# Side-chain swaps in a minibinder against a Helicobacter lysozyme

The target was a lysozyme from an unclassified Helicobacter.

Target sequence: MNKQALEFIKSHEGFSAKPYLDTANIETIGYGRNLSAYPLSEDEQREILINEGRYSKEDAQEWLINQLQKLENELNKYHWFKKLDTYRQAIVLDMAYNLGVPRLLLFKKMILALNSGDYASASREMLNSGWAMQVKSRASKLAIAMREIKQNDEVNA

Starting binder sequence: MEILLEDFKTLEEKKAYLRESARRFLAEDLAFVEKQGLSPEERARKKAQMKRDYAEALEEIIRELEQ

Folding the sequences together gives this model.
Amino acid sequence: MNKQALEFIKSHEGFSAKPYLDTANIETIGYGRNLSAYPLSEDEQREILINEGRYSKEDAQEWLINQLQKLENELNKYHWFKKLDTYRQAIVLDMAYNLGVPRLLLFKKMILALNSGDYASASREMLNSGWAMQVKSRASKLAIAMREIKQNDEVNA
Amino acid sequence: MEILLEDFKTLEEKKAYLRESARRFLAEDLAFVEKQGLSPEERARKKAQMKRDYAEALEEIIRELEQ
């Protein structure tokens, strides 16, 4: 499980203990959990009821860690993702968490750039999208991060 | 958290969702381009590029899924 991705997602999604409607009118809870796609289990509903109607940060993080593992497993099927350094994998995981895998895969030019190690072009293609303009600062932060030379890249590459 | 491709049970369901996704997301990108205050020529060029990029990406993804 990619810890950097976990930190990106928690930071960008924020936390909500109660259901709310996101900008697309989708019922959401915790760290950006889409309740239409991923409804609460009976056990989760019981725990929330016992906790004065609030979804705990601990339970929300547990769910997020499990979902992030599933997302990572799915993207690890693609050679272009597997060969990325851990930090750039985290950037892509944060995007995919927000966009979904089907939409992420439609970023052909970004993926081609990632596959060739051209992170400047990948960063530019991330911003050349309706997604980037909808999420604004999240896309800008990730695009800047995509270009960065990290200590781990220089040491572990 | 948005949907995973592996949330679908069949190849045909995955393909159908990808086609619908490409249509919706292209429409969002085109609508966004209309709001950018570009010259008419730049706007048309950017929209045409986005249409080509989505079509190429969709064809490639579907081809990969069929392997």

All structures and binding effects described here came from computation rather than measurement.

## 1. M1Y, E6K and Q36V

In the starting binder, which served as the first template, Met1 hydrogen-bonded through its backbone to target Gly32 and nestled among Tyr38, Trp63, Gln67 and Tyr97. Binder Glu6 contacted target Glu74 and Lys77, while Gln36 had no lasting partner. With these three swaps, the design was predicted to bind far worse. It could not be placed reliably on the target. Tyrosine may have been too bulky for the methionine's niche, although its effect was not isolated.

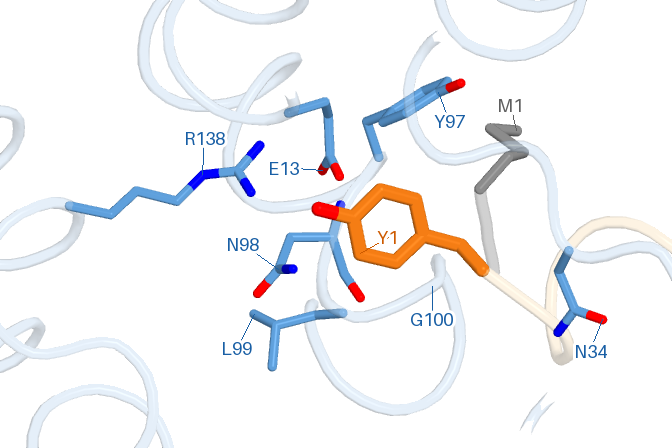
M1Y overlaid on the template's pose, with the old side chain gray, the new one orange and target residues, including Asn34 and Tyr97, blue. Each close-up shows one of several predicted models, with close polar atoms joined by dashes; only those that persist from model to model count as bonds in the text.

## 2. Q49W and E64R

Gln49 and Glu64, in the binder's second helix, only grazed target Lys109 and Tyr78, respectively. Predicted affinity decreased sharply when both were swapped. No dependable complex emerged, a result that such marginal contacts did not explain.

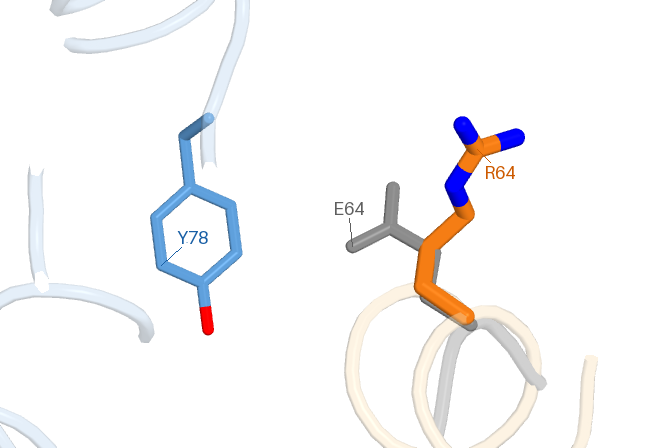
E64R overlaid on the template's pose beside target Tyr78.

## 3. F25Y and I61R

Phe25, in the binder's first helix, rested against target Arg103, and Ile61, in the second, against target Leu105 and Leu106. The variant was inferior by the score. Its position on the target was uncertain. Both swaps added polarity to nonpolar contacts, so either could have been costly to bury.

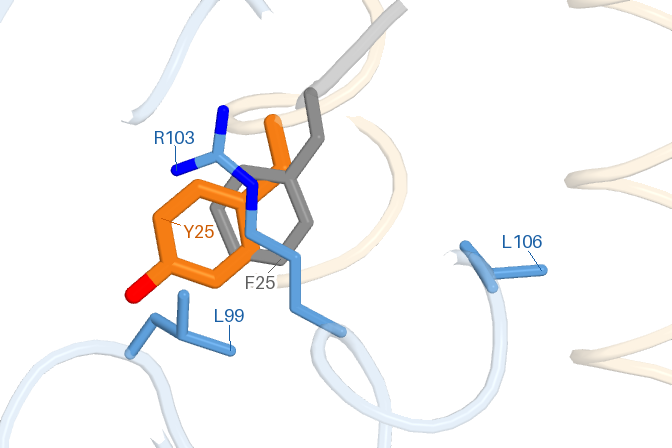
F25Y with target Leu99, Arg103 and Leu106.

## 4. F25M and Y54D

This step replaced two aromatic binder residues, Phe25 beside target Arg103 and Tyr54 beside target Leu106. Predicted affinity increased greatly, and the variant became the template.

Met25 kept the contact with target Arg103 and also reached Leu106 and Phe107, whereas Asp54 only brushed Leu106. Elsewhere, binder Glu28 settled against target Gln134, and binder Glu6 lost its backbone hydrogen bond to target Glu74. A flexible methionine may have fitted this hydrophobic patch better than a rigid ring, perhaps helped by removal of the tyrosine, but neither swap could be credited alone.

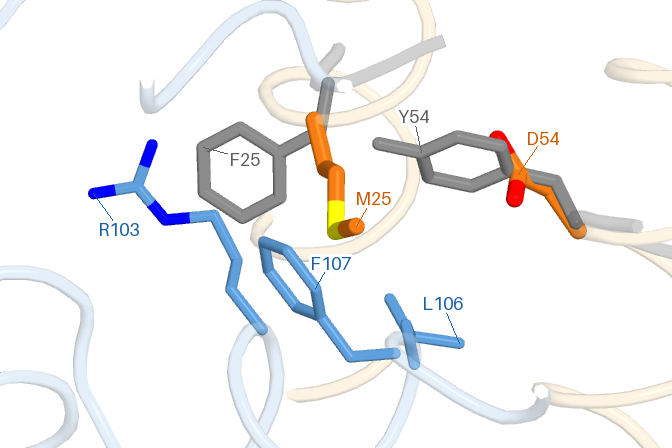
F25M and Y54D with target Arg103, Leu106 and Phe107.

## 5. D29E and D54Y

Binder Asp29, hydrogen-bonded to the backbone of target Gly130, was lengthened, and Asp54, at the edge of target Leu106, reverted to tyrosine. The design was far inferior by the score and had no well-defined binding mode. The restored ring may have competed with Met25 for space around Leu106, though a contribution from Glu29 could not be excluded.

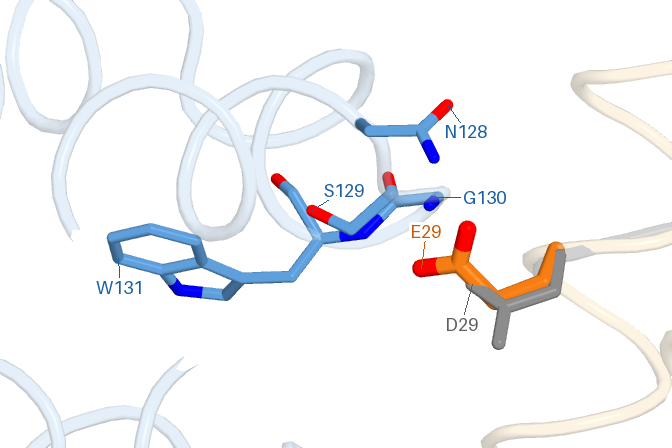
D29E overlaid on the template's pose near target Asn128, Ser129, Gly130 and Trp131.

## 6. E6S

Glu6, in the binder's N-terminal loop, lay against target Glu74 and formed a salt bridge with Lys77. Serine left predicted affinity essentially unchanged, and the template was kept. Ser6 hydrogen-bonded to target Glu74 through both backbone and side chain, which plausibly made up for the lost salt bridge.

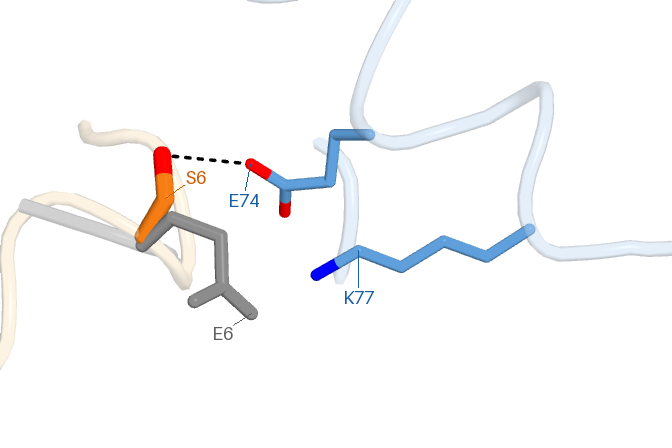
E6S with target Glu74 and Lys77.

## 7. L4F and K46I

Binder Leu4 sat against target Lys70 and Leu71, with its backbone hydrogen-bonded to Tyr38. Lys46, in the binder's second helix, hydrogen-bonded to target Asn128. Together the swaps were predicted to make binding far worse. No reliable arrangement was found, possibly because the ring crowded the leucine's site or because isoleucine could not replace the lysine's hydrogen bond.

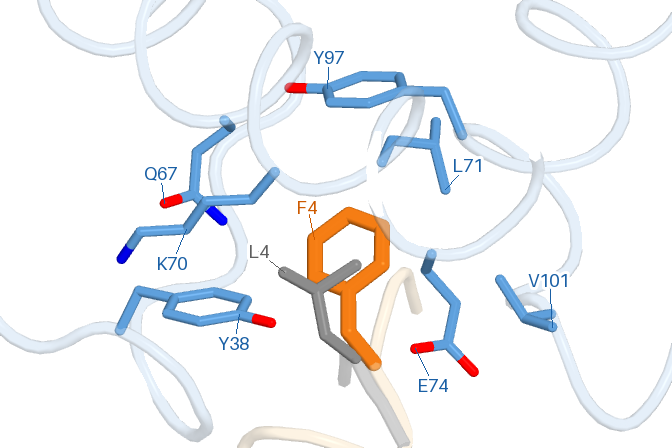
L4F among target residues including Tyr38, Lys70, Leu71 and Glu74.

## 8. F32L, D54S and E60K

Binder Phe32 covered target Asn128, Ser129, Gly130 and Met133. On the binder's second helix, Asp54 skimmed target Leu106 and Glu60 paired with target Lys108. A large decrease in predicted affinity followed, and the complex was poorly defined. The charge reversal facing Lys108 and the loss of the broad aromatic surface were both plausible causes.

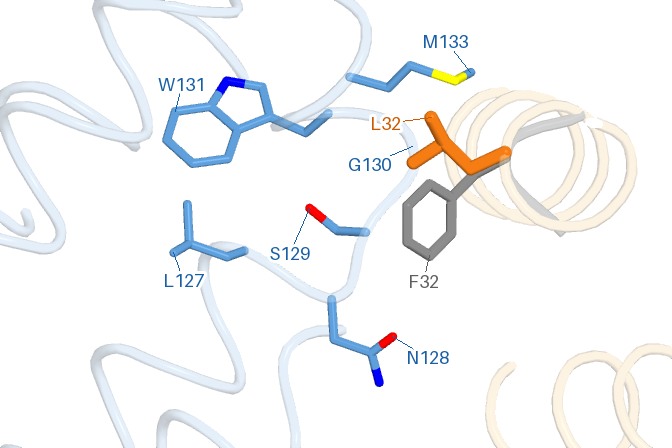
F32L overlaid on the template's pose near target Asn128, Ser129, Gly130 and Met133.

## 9. I3K

Ile3, in the binder's loop, touched target Ala37. The lysine variant was predicted to bind about as well as the template and was not adopted. Lys3 still touched Ala37, presumably through its aliphatic stem. Nearby gains and losses appeared to balance: binder Met1 reached target Leu71 and binder Leu4 reached target Glu74, for example, while binder Glu6 lost its salt bridge to target Lys77.

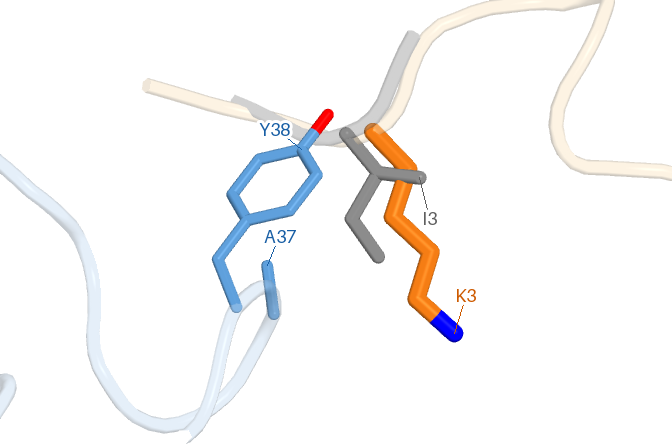
I3K with target Ala37 and Tyr38.

## 10. A57I

Ala57, in the binder's second helix, lay against target Leu106. With isoleucine there, the design was predicted to bind far worse. Ile57 touched both Leu106 and Lys108 of the target, and the binder's loop gained contacts, but Met25 lost its hold on target Arg103. The branched side chain may have disturbed how the helices sat in this particular template, although the contacts hardly accounted for so large a loss.

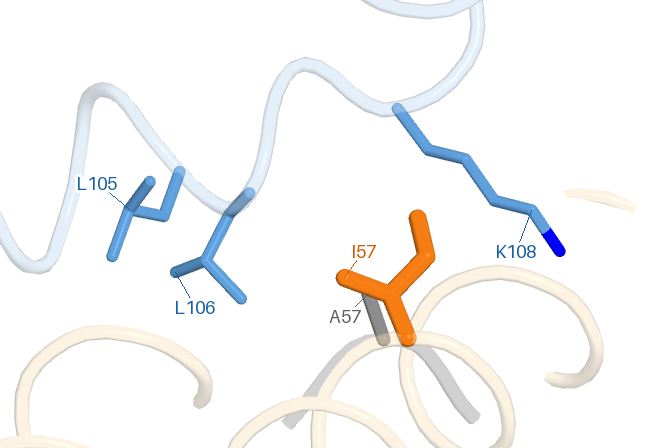
A57I with target Leu105, Leu106 and Lys108.

## 11. I3K, D29E and V33W

Binder Ile3 touched target Ala37, binder Asp29 bonded to the backbone of target Gly130, and Val33, in the first helix, made no persistent contact. The combination was superior by the score, and all three swaps entered the template.

Glu29 preserved the Gly130 hydrogen bond and also leaned on target Ser129. The binder's loop rearranged as in step 9, and Trp33 found no stable partner. Since I3K alone had been neutral, the gain probably involved one or both of the other swaps. Glutamate's longer reach offered the more visible explanation, but it had also been present in step 5, and an indirect effect of tryptophan remained possible.

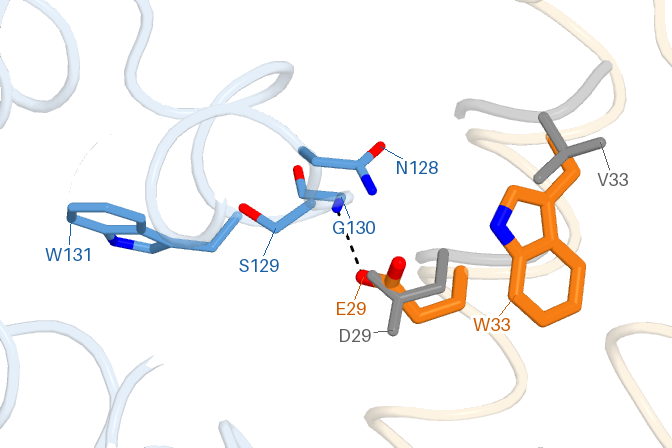
D29E and V33W with target Asn128, Ser129, Gly130 and Trp131.

## 12. Y17W, M25L and F32L

Along the binder's first helix, Tyr17 met target Pro102, Met25 spanned target Arg103, Leu106 and Phe107, and Phe32 covered target Asn128 to Gly130 and Met133. Swapping all three decreased predicted affinity. Leu25 retained the methionine's partners, but Trp17 scarcely reached Pro102 and Leu32 fell short of Asn128. Looser packing at these sites may have outweighed a new salt bridge between binder Glu2 and target Arg103.

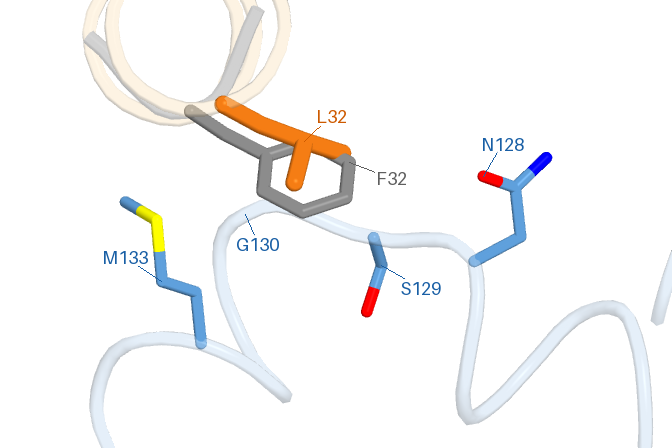
F32L with target Asn128, Ser129, Gly130 and Met133.

## 13. A57I

The swap from step 10 was repeated on the template carrying Lys3, Glu29 and Trp33, in which Ala57 touched target Lys108. This variant was predicted to bind better and became the template.

Ile57 again contacted target Leu106 and Lys108, but now binder Met25 kept its contact with target Arg103, and binder Asp53 gained packing and a salt bridge with Lys108. The intervening swaps may have seated the helices so that the extra bulk fitted. The same swap thus had opposite predicted effects in closely related backgrounds.

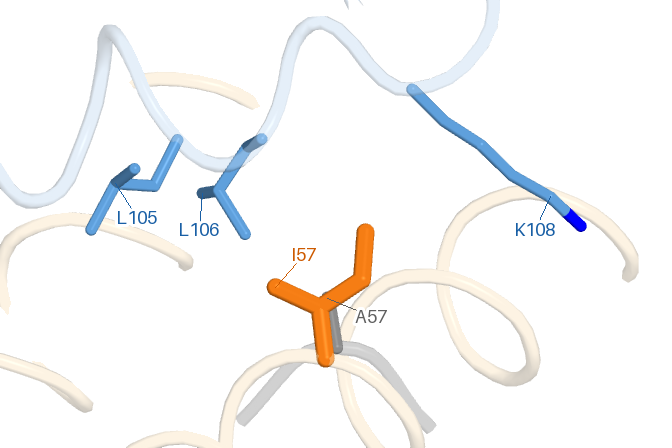
A57I beside target Leu105, Leu106 and Lys108.

## 14. M25D, E29S and I57W

Binder Met25 and Ile57 flanked target Leu106, while binder Glu29 engaged target Ser129 and Gly130. Predicted affinity decreased steeply with these swaps. The binder shifted on the target, and Ser29 made no lasting contact. Asp25 formed a salt bridge with target Arg103, and Trp57 kept the isoleucine's partners while hydrogen-bonding to the backbone of target Leu105. These polar gains apparently could not repay the loss of the methionine's packing and the Gly130 bond.

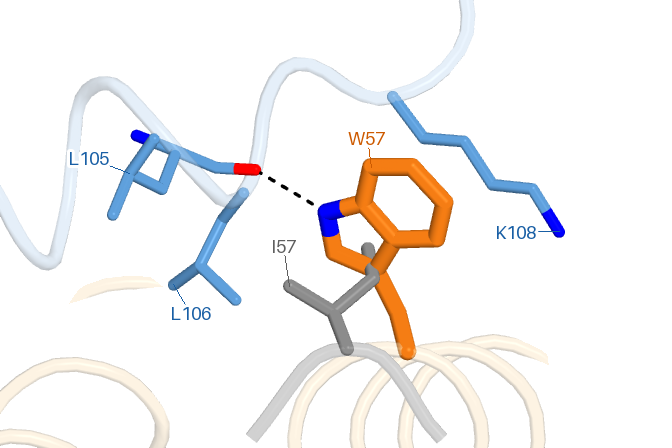
I57W with target Leu105, Leu106 and Lys108.

## 15. K3D

This step reversed the charge of binder Lys3, which rested on target Ala37. By the score, the variant was far inferior, and it could not be positioned with confidence. Isoleucine and lysine had both been tolerated, so aspartate may have offered too little aliphatic surface, or added too much negative charge to an already acidic loop near target Glu74.

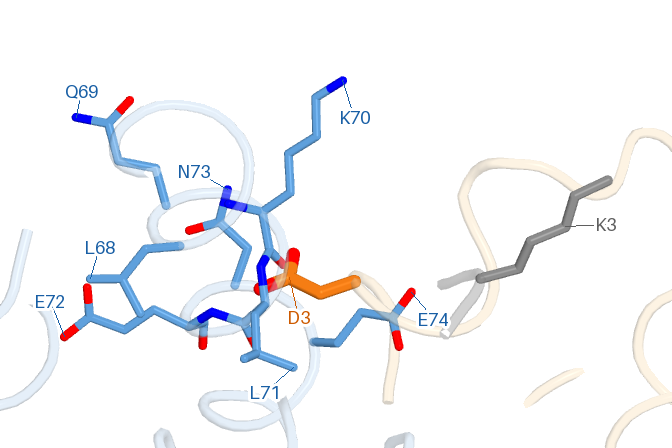
K3D overlaid on the template's pose, with target Leu68 through Glu74.

## 16. E28L, E29T and L58A

In the template, Glu28 formed a salt bridge with target Arg103, Glu29 engaged target Ser129 and Gly130, and Leu58 touched target Leu106. The resulting design was predicted to bind worse. Leu28 lay against target Gly130 and Gln134, but Thr29 and Ala58 no longer held the target. Each swap removed an existing interaction, and any of them might have contributed.

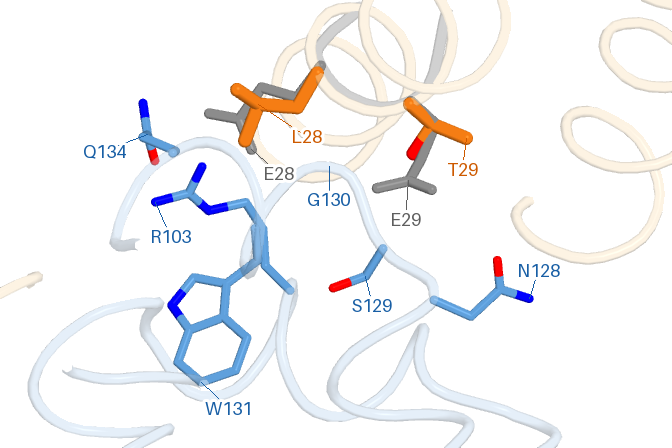
E28L and E29T with target residues including Arg103, Ser129, Gly130 and Gln134.

## 17. E6K, L18M and M25L

Binder Glu6 touched target Lys70 and bonded through its backbone to the like-charged Glu74. Binder Leu18 met target Pro102, and binder Met25 spanned target Arg103, Leu106 and Phe107. The swaps brought a large decrease in predicted affinity.

Lys6 kept only the backbone bond and formed no salt bridge, while Met18 stayed on Pro102. Leu25 lost Arg103, and binder Asp7 no longer lay against target Tyr38. Leucine at position 25 had also accompanied the decrease in step 12, suggesting a poorer fit than methionine, but it was never tested alone.

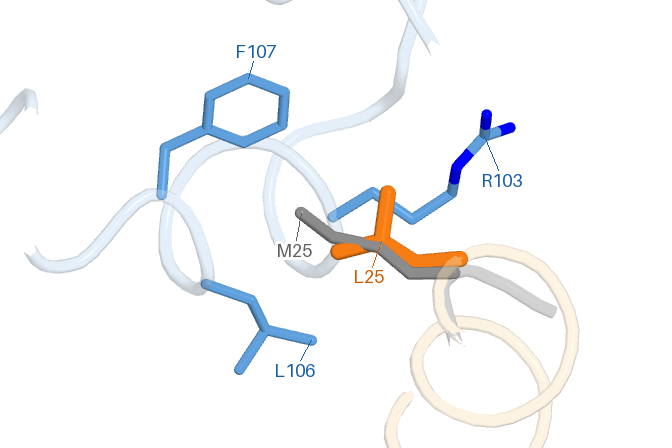
M25L with target Arg103, Leu106 and Phe107.

## 18. E6Q and E28R

Two binder glutamates were swapped: Glu6, close to target Lys70 and Glu74, and Glu28, paired with target Arg103. The variant was inferior to the template by the score. Gln6 added hydrogen bonds to target Glu74 and the Lys70 backbone, though binder Met1 lost target Trp63. Arg28 reached target Gly130 and Gln134 but brought a positive charge beside Arg103. Turning that attraction into repulsion probably outweighed the new bonds.

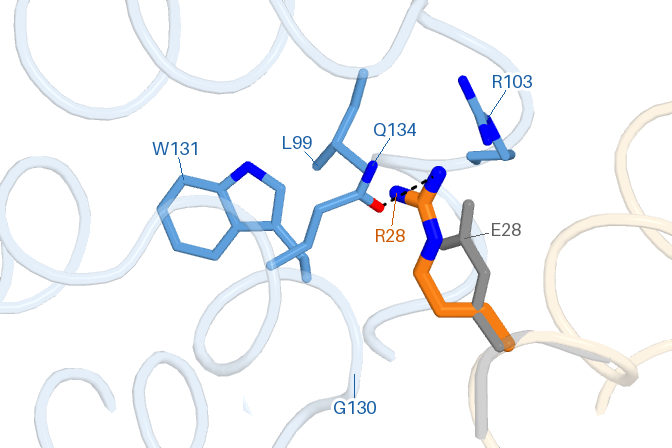
E28R with target residues including Arg103, Gly130 and Gln134.

## The resulting design and the target's preferences

The best design was the template from step 13, which carried I3K, F25M, D29E, V33W, Y54D and A57I. Its interface was modelled with confidence, and it was predicted to bind far better than the starting binder.

Final binder sequence: MEKLLEDFKTLEEKKAYLRESARRMLAEELAFWEKQGLSPEERARKKAQMKRDDAEILEEIIRELEQ

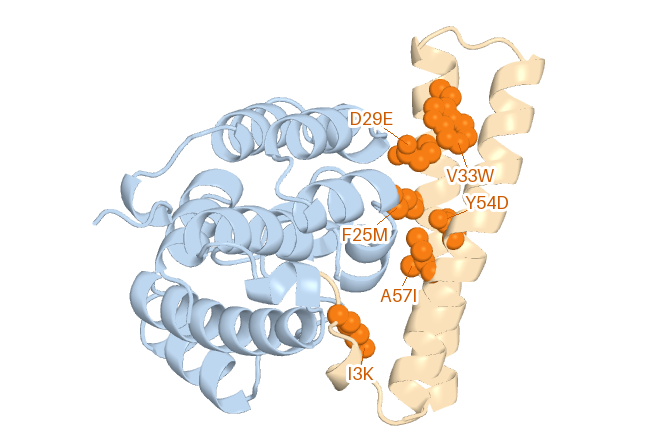
The final complex, with the target pale blue, the binder pale orange and side chains differing from the start as orange spheres.

The predictions favored a binder that surrounded target Leu106 with nonpolar side chains. Met25 also reached target Arg103 and Phe107, Ile57 and Leu58 closed in from the second helix, and Ile61 covered target Leu105. Binder Tyr17 and Leu18 extended this surface to target Pro102. Methionine at position 25 was favored together with aspartate at 54, and isoleucine at 57 only once Lys3, Glu29 and Trp33 were present.

Around this patch, the favored binder residues were acidic, with Glu28 facing target Arg103, Asp53 facing target Lys108 and Glu29 reaching the backbone of target Gly130. Beside them, the aromatic Phe32 covered target Asn128 to Gly130 and Met133. In the binder's loop, the aliphatic Met1 and Leu4 lodged near target Tyr38 and Leu71, supported by backbone hydrogen bonds. Position 3 accepted isoleucine or lysine, and position 6 glutamate or serine.

The clearest swap to avoid was aspartate at binder position 3. On the weaker evidence of combined swaps, the predictions also disfavored aromatic rings at 1 and 4, positive charge at 6, 28, 60 and 61, leucine or polar residues at 25, serine or threonine at 29, and smaller side chains at 32 and 58.